Tuning a nanobody against an L7Ae family ribosomal protein

A lysine near the start of the target chain offers a binder a positive charge, a long hydrocarbon stem and a backbone open to hydrogen bonding. It lies beside a hydrophobic helical patch on ribosomal protein L7Ae/L30e/S12e/Gadd45 from the Terrabacteria group. All structures and binding outcomes here are computed rather than measured.

The target, possibly one domain of the protein: MLKPLGIANSARKLVSGTDFVVDAIRSNKAKLVFLANDASDNTKKKVRDKASFYGVEIIEDFDTNSLSKEIGKKNIKAIAIIDQGFANMFKK

The starting nanobody: EVQLVESGGGLVQAGGSLRLSCVASGIITDDTIYAWYRQPPGNERDWVATIWKEDIVYADSVKGRFTVSRDNAKNTLYLQMNSLEPEDTATYYCWDNDRKIWGQGTLVTVSS

Co-folded model of the target and the binder:
Amino acid sequence: MLKPLGIANSARKLVSGTDFVVDAIRSNKAKLVFLANDASDNTKKKVRDKASFYGVEIIEDFDTNSLSKEIGKKNIKAIAIIDQGFANMFKK
Amino acid sequence: EVQLVESGGGLVQAGGSLRLSCVASGIITDDTIYAWYRQPPGNERDWVATIWKEDIVYADSVKGRFTVSRDNAKNTLYLQMNSLEPEDTATYYCWDNDRKIWGQGTLVTVSS
């Protein structure tokens, strides 16, 4: 369910883009990560390795178009939710 | 077609309380995500709180002071604002996230 994604974006409670997501994981800001299921193998490995090392949950159920559309952007392969309350809304 | 109408705004002294209402002309359900936003004078619209089913999330600046609730029988969303501060001065809007509809807004002015 991606319903809360637009609000989380307007609330400035997410970061988008592979490098920003990796930074959020390393700094313990990321509470939940969306990784596009149609991302390249290199992108998937980069995000998956960091999330595994830092113990951050990944959801890979959605493609690039679905993730990007919800936040009004294009070509977004990864999103990190940085607020636990919003992260909990996605885990229903 | 659904419309949202906010009410309950007004002038209040710092430390006071105010309860805002957002009445929907259509059916409000637990499955619809609703939010409160506010726009301080001369500034961008800022997120205040979100409610979806049993989950409620608040902006850090209002945690512990503001409470969102929903009365589905009355098609009404509420924002209870306690311990108001001058920086809470803003036009408050409700947002139906599923239908992408804004209310018209209700002005809250907090004097020192």
């Amino acid at each position: 369910m991606l319903k809360p994604l637009g609000i989380a974006n307007s609330a400035r409670k997410l970061v988008s883009g592979t490098d920003f997501v990796v930074d959020a994981i390393r700094s313990n800001k990321a509470k939940l990560v969306f990784l596009a299921n149609d991302a390249s193998d290199n992108t998937k490995k980069k995000v998956r390795d960091k999330a595994s090392f830092y113990g951050v949950e990944i959801i890979e159920d959605f493609d690039t178009n679905s993730l990007s559309k919800e936040i009004g952007k294009k070509n977004i392969k990864a999103i990190a939710i940085i607020d636990q309350g919003f992260a909990n809304m996605f885990k229903k | 077609e659904v419309q949202l109408v906010e009410s309950g705004g007004g002038l209040v002294q710092a430390g006071g309380s105010l309860r805002l209402s957002c009445v929907a002309s259509g059916i409000i359900t637990d499955d619809t995500i609703y939010a409160w936003y506010r726009q301080p004078p001369g500034n961008e619209r800022d997120w205040v709180a979100t409610i979806w089913k049993e989950d409620i999330v608040y902006a850090d600046s209002v945690k512990g002071r503001f409470t969102v609730s929903r009365d589905n029988a009355k098609n009404t969303l509420y924002l209870q604002m306690n311990s108001l501060e001058p920086e809470d001065t803003a036009t408050y809007y409700c947002w139906d996230n599923d239908r992408k509809i804004w209310g018209q807004g209700t002005l809250v002015t907090v004097s020192s």

Numbering runs sequentially along each chain, without an antibody scheme. That lysine is target K3, held by binder D31 in CDR1 and N97 and D98 in CDR3. Binder I33, W47 and CDR2 cover the patch formed by target P4, I7, A11, F86 and M89, while acidic framework residues pair with target R12 and K13. Each step edits the parent, meaning the best nanobody so far.

Problem: In step 1, how does N to V at position 97 affect binding strength?

Solution: Predicted binding strength decreases. Valine still rests against target I7, but cannot replace this CDR3 asparagine's hydrogen bond to the target K3 backbone, which probably explains the drop.

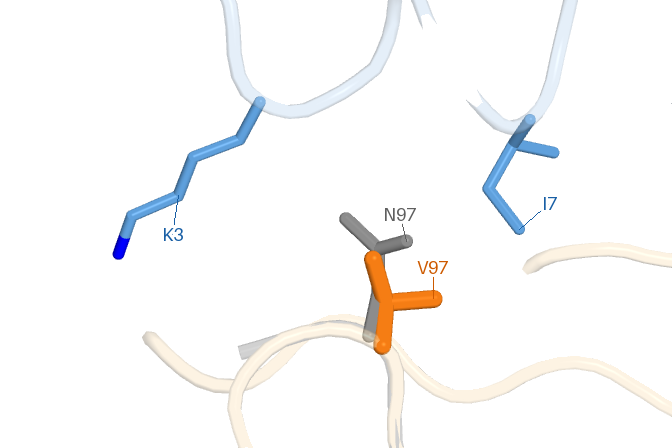
N to V at position 97, with the old side chain gray, the new one orange, and target K3 and I7 blue. Throughout, dashed lines are the polar contacts of just the one model drawn; the discussion ignores those that don't recur across predictions.

Problem: In step 2, does the variant with N to S at position 97 bind less well than the parent?

Solution: Yes, less well in the model. Serine is polar but apparently too short, missing the bond to target K3 and only grazing I7.

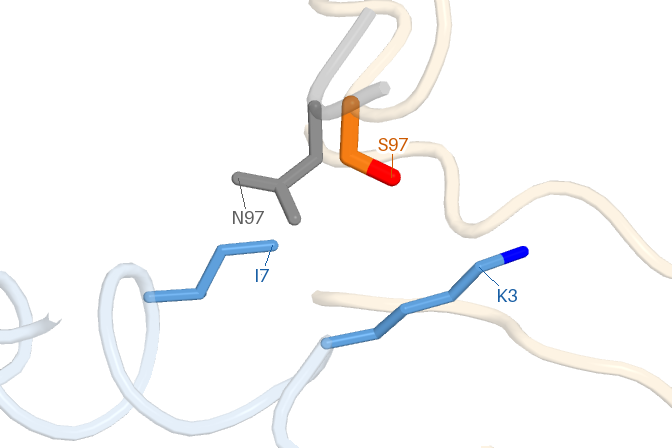
N to S at position 97, beside target K3 and I7.

Problem: In step 3, do V to A at position 57 and N to Q at position 97 enhance affinity?

Solution: No, predicted affinity is diminished. Alanine in CDR2 keeps target G85 and F86 but loses M89. Glutamine keeps target I7, yet its longer amide misses the K3 backbone. Either edit could contribute.

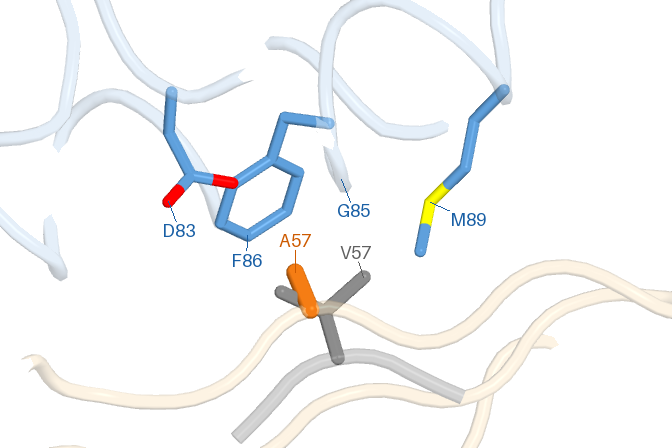
V to A at position 57, near target G85, F86 and M89.

Problem: In step 4, is binding lost with V to T at position 57?

Solution: No, predicted binding is preserved. The new hydroxyl bonds to target D83, while contact with target M89 goes and binder T50 reaches target F86. These changes may cancel, and the parent stays.

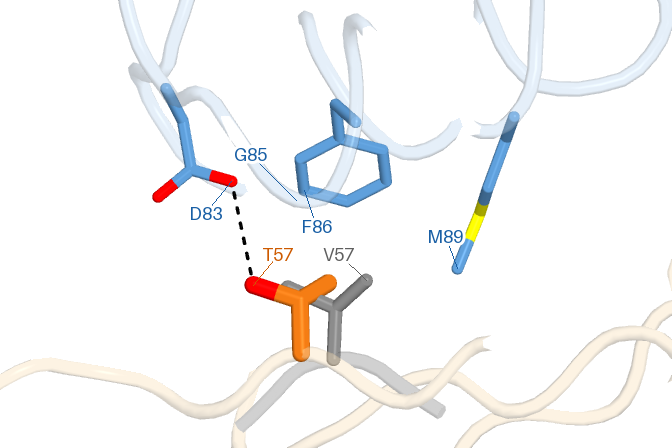
V to T at position 57, near target D83, G85, F86 and M89.

Problem: In step 5, is binding gained or reduced with N to L at position 97?

Solution: Predicted binding is reduced. Leucine lies against target K3 and I7, but its packing seems a poor substitute for asparagine's hydrogen bond.

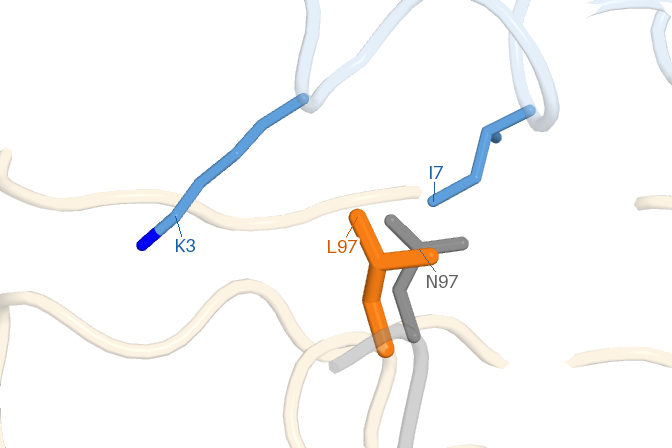
N to L at position 97, beside target K3 and I7.

Problem: In step 6, what is the impact of N to R at position 97 and D to W at position 98?

Solution: Predicted binding strength falls sharply, and the nanobody has no reliable placement. The edits remove an acid paired with target K3 and add bulk and positive charge nearby, a plausible mismatch for a lysine.

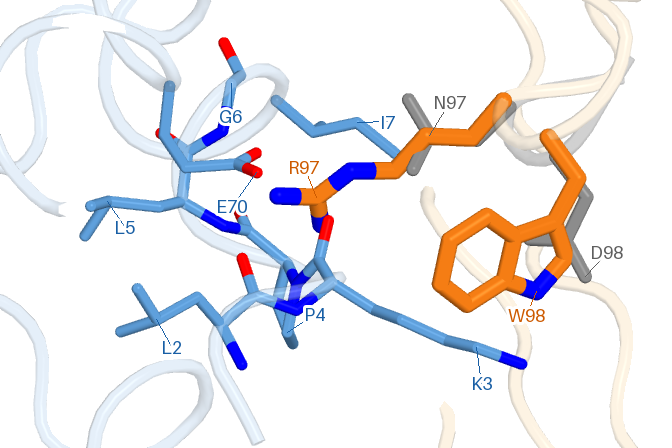
N to R at position 97 and D to W at position 98, overlaid on the parent's pose near target K3 and I7.

Problem: In step 7, does the variant with W to Y at position 52 bind less well than the parent?

Solution: No, it is predicted to bind better and becomes the parent. The smaller CDR2 ring keeps target M89 and trades P4 for K92. Binder T50 gains target F86 and binder K53 gains target K92, though binder D31 loses its salt bridge to target K3. Tyrosine may let the loop settle more snugly.

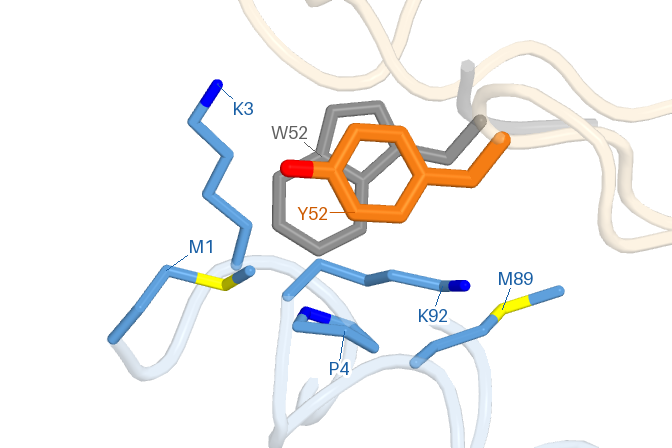
W to Y at position 52, among target P4, M89 and K92.

Problem: In step 8, do D to N at position 55 and V to A at position 57 enhance affinity?

Solution: Yes, predicted affinity is enhanced, and both edits carry forward. Neutral asparagine gives up the salt bridge to target K92 and lies against N88 as well as M89. Alanine keeps target G85 and F86 but releases M89.

Elsewhere, binder I33, W47 and Y52 gain target I7, K13 and K3 respectively, while packing on target K92 and the bridge from binder D46 to target R12 disappear. This suggests a shift in seating that neither edit can claim alone.

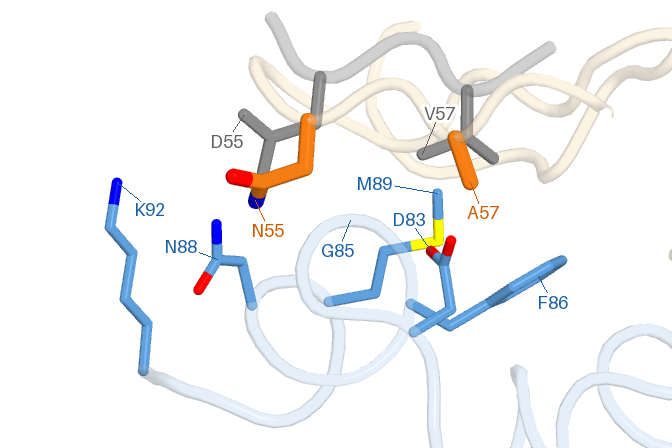
D to N at position 55 and V to A at position 57, near target F86, N88, M89 and K92.

Problem: In step 9, is binding lost with Y to R at position 52, N to T at 55, I to R at 56 and N to D at 97?

Solution: Yes, predicted binding declines steeply. Binder R52 touches target M1 and bonds to the M89 backbone, abandoning the ring's packing on K3, P4 and M89. Binder D31 also loses its hydrogen bond to target K3. The other edited positions keep their partners, making the lost ring a suspect.

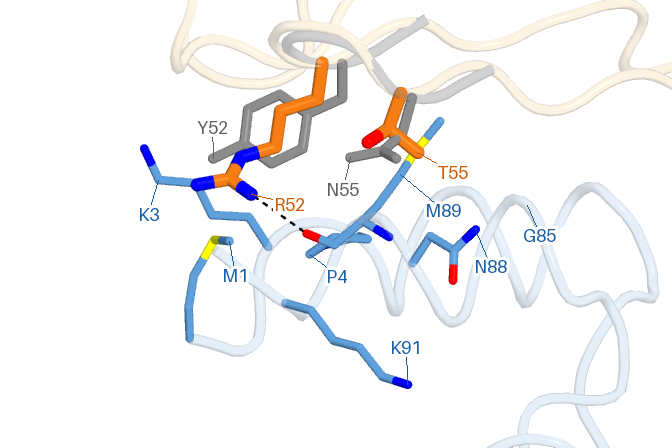
Y to R at position 52 and N to T at position 55, near target M1, N88 and M89.

Problem: In step 10, is binding gained or reduced with T to M at position 50 and Y to R at position 58?

Solution: It is greatly reduced in the model. Methionine keeps target I7, F86 and M89, while arginine loses tyrosine's faint contact with target K13 and D83. Binder W47 trades target K13 for I7, and binder D60 approaches target D83, where like charges may repel.

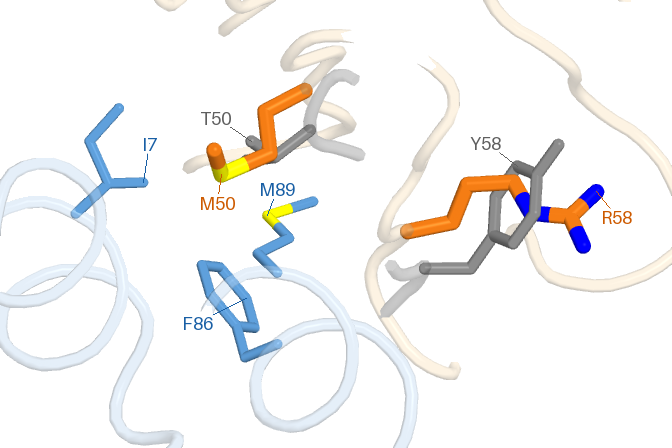
T to M at position 50 and Y to R at position 58, with target I7, F86 and M89.

Problem: In step 11, how does N to H at position 97 affect binding strength?

Solution: Predicted strength is essentially unaffected, so the parent stays. Both side chains touch target I7. Asparagine in this parent already lacks its bond to target K3, perhaps leaving less to lose.

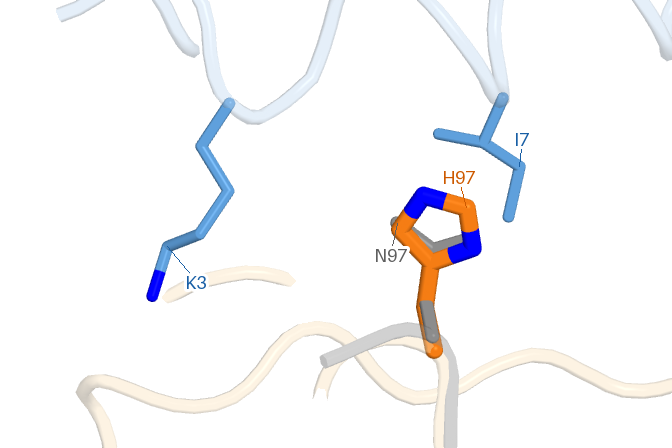
N to H at position 97, beside target K3 and I7.

Problem: In step 12, does the variant with I to Q at position 33 and T to I at position 50 bind less well than the parent?

Solution: Yes, far less well by prediction, with no trustworthy arrangement of the complex. In the parent, binder I33 covers target K3, P4 and I7, and binder T50 meets target I7, F86 and M89. Polarity at the first site or bulk at the second could be responsible.

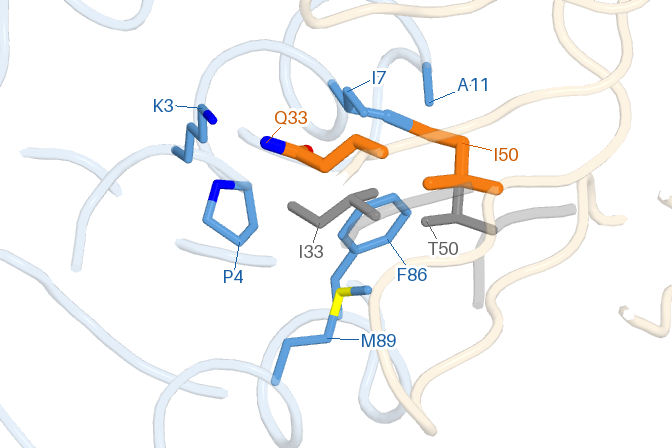
I to Q at position 33 and T to I at position 50, near target P4, I7, F86 and M89.

Problem: In step 13, do T to D at position 50, Y to N at 52, I to L at 56 and D to N at 98 enhance affinity?

Solution: No, predicted affinity is greatly diminished, and the binding geometry is uncertain. Possible causes include an acid facing the hydrophobic patch, the missing aromatic ring and the removal of a charge partner for target K3.

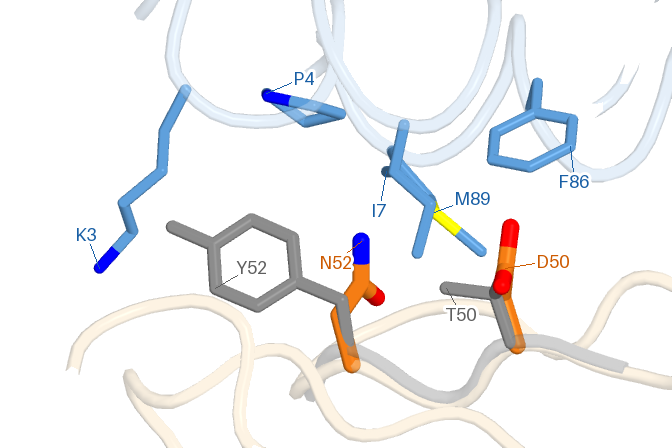
T to D at position 50 and Y to N at position 52, overlaid on the parent's pose near target I7, F86 and M89.

Problem: In step 14, is binding lost with Y to K at position 52, E to P at 54, A to I at 57 and N to H at 97?

Solution: Yes, computed binding declines sharply, even though isoleucine reaches target M89 and histidine bonds to the K3 backbone. Lysine keeps only target M89 of the ring's partners, and binder D31 loses its bond to target K3. Proline makes no lasting contact but might distort CDR2.

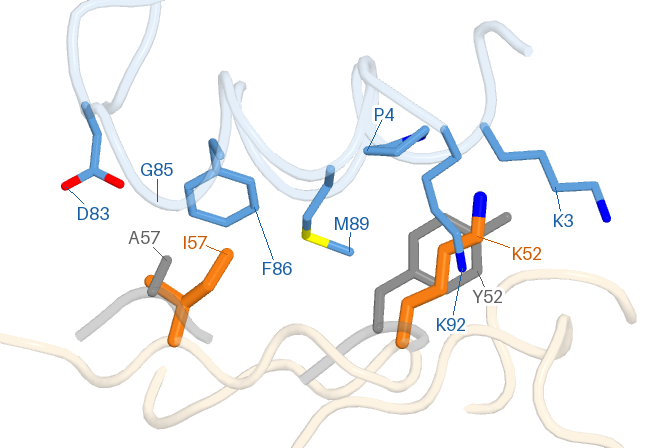
Y to K at position 52 and A to I at position 57, near target P4, F86 and M89.

Problem: In step 15, is binding gained or reduced with T to L at position 50, Y to I at 52, E to S at 54 and W to I at 95?

Solution: Predicted binding is heavily reduced, with no dependable pose to inspect. Leucine may crowd the target's patch, and losing the aromatics may alter packing or loop shape, although binder W95 only brushes target I7 in the parent.

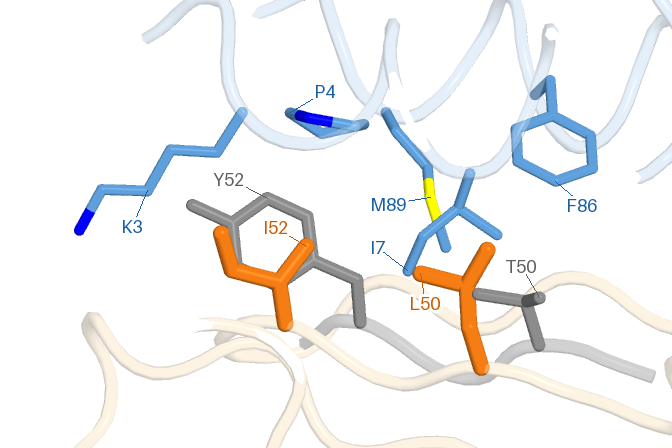
T to L at position 50 and Y to I at position 52, near target P4, I7, F86 and M89.

Problem: In step 16, what is the impact of I to D at position 33 and Y to D at position 52?

Solution: Predicted binding strength drops steeply, and the model cannot place the binder confidently. Both original residues cover target K3 and P4. Despite the nearby lysine, burying short acids here is probably costly.

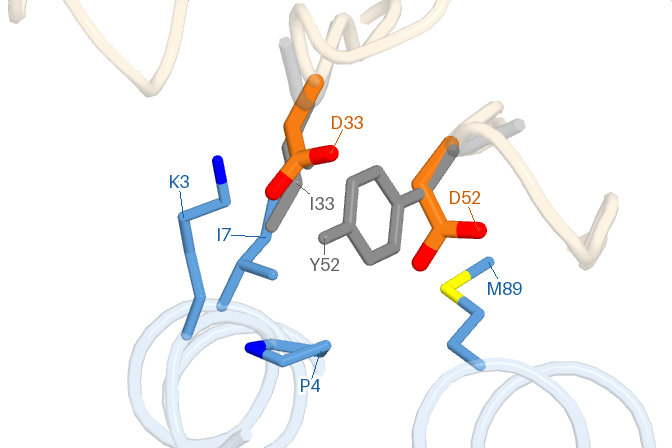
I to D at position 33 and Y to D at position 52, overlaid on the parent's pose near target K3, P4, I7 and M89.

Problem: In step 17, does the variant with I to T at position 33 bind less well than the parent?

Solution: Yes, less well in the model. Threonine keeps target P4 but loses K3 and I7, and binder Y37 loses its bond to target S10. New bonds from binder N55 and N97 to the target backbone apparently cannot make up for the reduced hydrophobic cover.

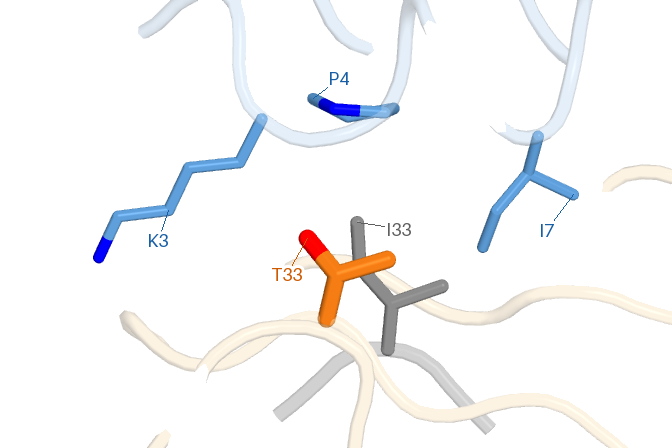
I to T at position 33, beside target K3, P4 and I7.

Problem: In step 18, does T to M at position 50 enhance affinity?

Solution: No, predicted affinity is greatly diminished, so this edit is harmful even without its step 10 companion. Methionine still meets target I7, F86 and M89, but binder I33, W47 and Y52 lose target I7, K13 and K3 respectively, and binder D60 again nears target D83. The longer side chain may wedge the surfaces out of register.

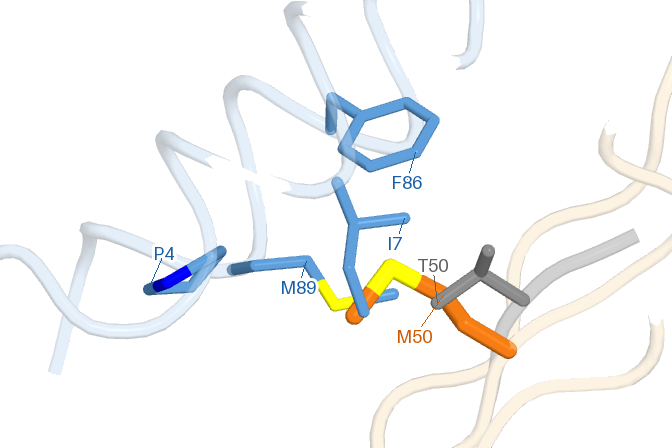
T to M at position 50, among target P4, I7, F86 and M89.

Problem: In step 19, is binding lost with D to G at position 31, I to V at 33, E to G at 54 and I to V at 56?

Solution: No, predicted binding is gained, and all four edits are kept. Binder G31 retains the backbone hydrogen bond to target K3, and binder V33 still covers target K3 and P4. Positions 54 and 56 remain peripheral. Target I7 loses binder positions 33 and 50 but gains W47. Shedding unpaired acids might help, but the contacts do not explain the gain.

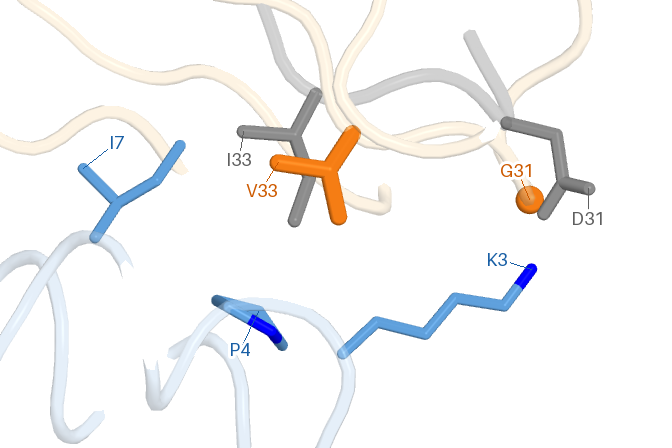
D to G at position 31 and I to V at position 33, beside target K3, P4 and I7.

The best design combines steps 7, 8 and 19. It is predicted to bind far better than the start, with a confidently modelled interface.

Its sequence: EVQLVESGGGLVQAGGSLRLSCVASGIITDGTVYAWYRQPPGNERDWVATIYKGNVAYADSVKGRFTVSRDNAKNTLYLQMNSLEPEDTATYYCWDNDRKIWGQGTLVTVSS

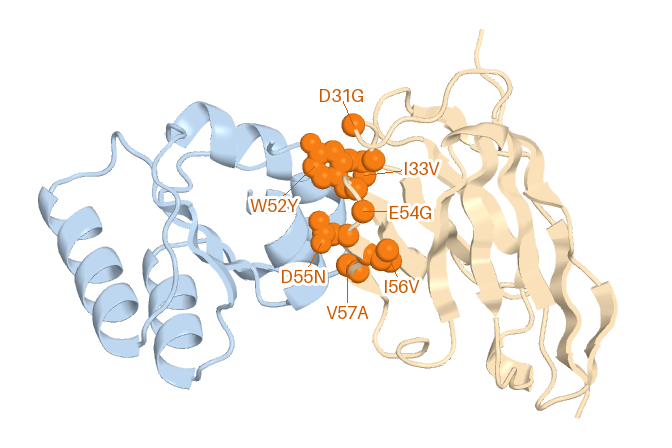
The final complex, with the target pale blue, the binder pale orange and the changed side chains as orange spheres.

For this target, the predictions favor close, uncrowded cover of the hydrophobic patch. Binder W47 spans target I7, A11, K13 and F86, a compact threonine at position 50 meets target F86 and M89, and tyrosine at 52 covers target P4 and M89. Valine or isoleucine at 33 suits target K3 and P4, while asparagine at 55 with alanine at 57 fits the target helix from G85 to M89.

Around the patch, the favored design holds target K3 with a backbone bond from position 31 and an acid at 98, and pairs binder D60 and K63 with target K13 and D83. Asparagine or histidine serves at 97. The predictions argue against methionine at 50 and threonine at 33. Less certainly, since those edits come in groups, they also discourage other bulky or charged residues at 50, losing the ring at 52 and removing the acid at 98.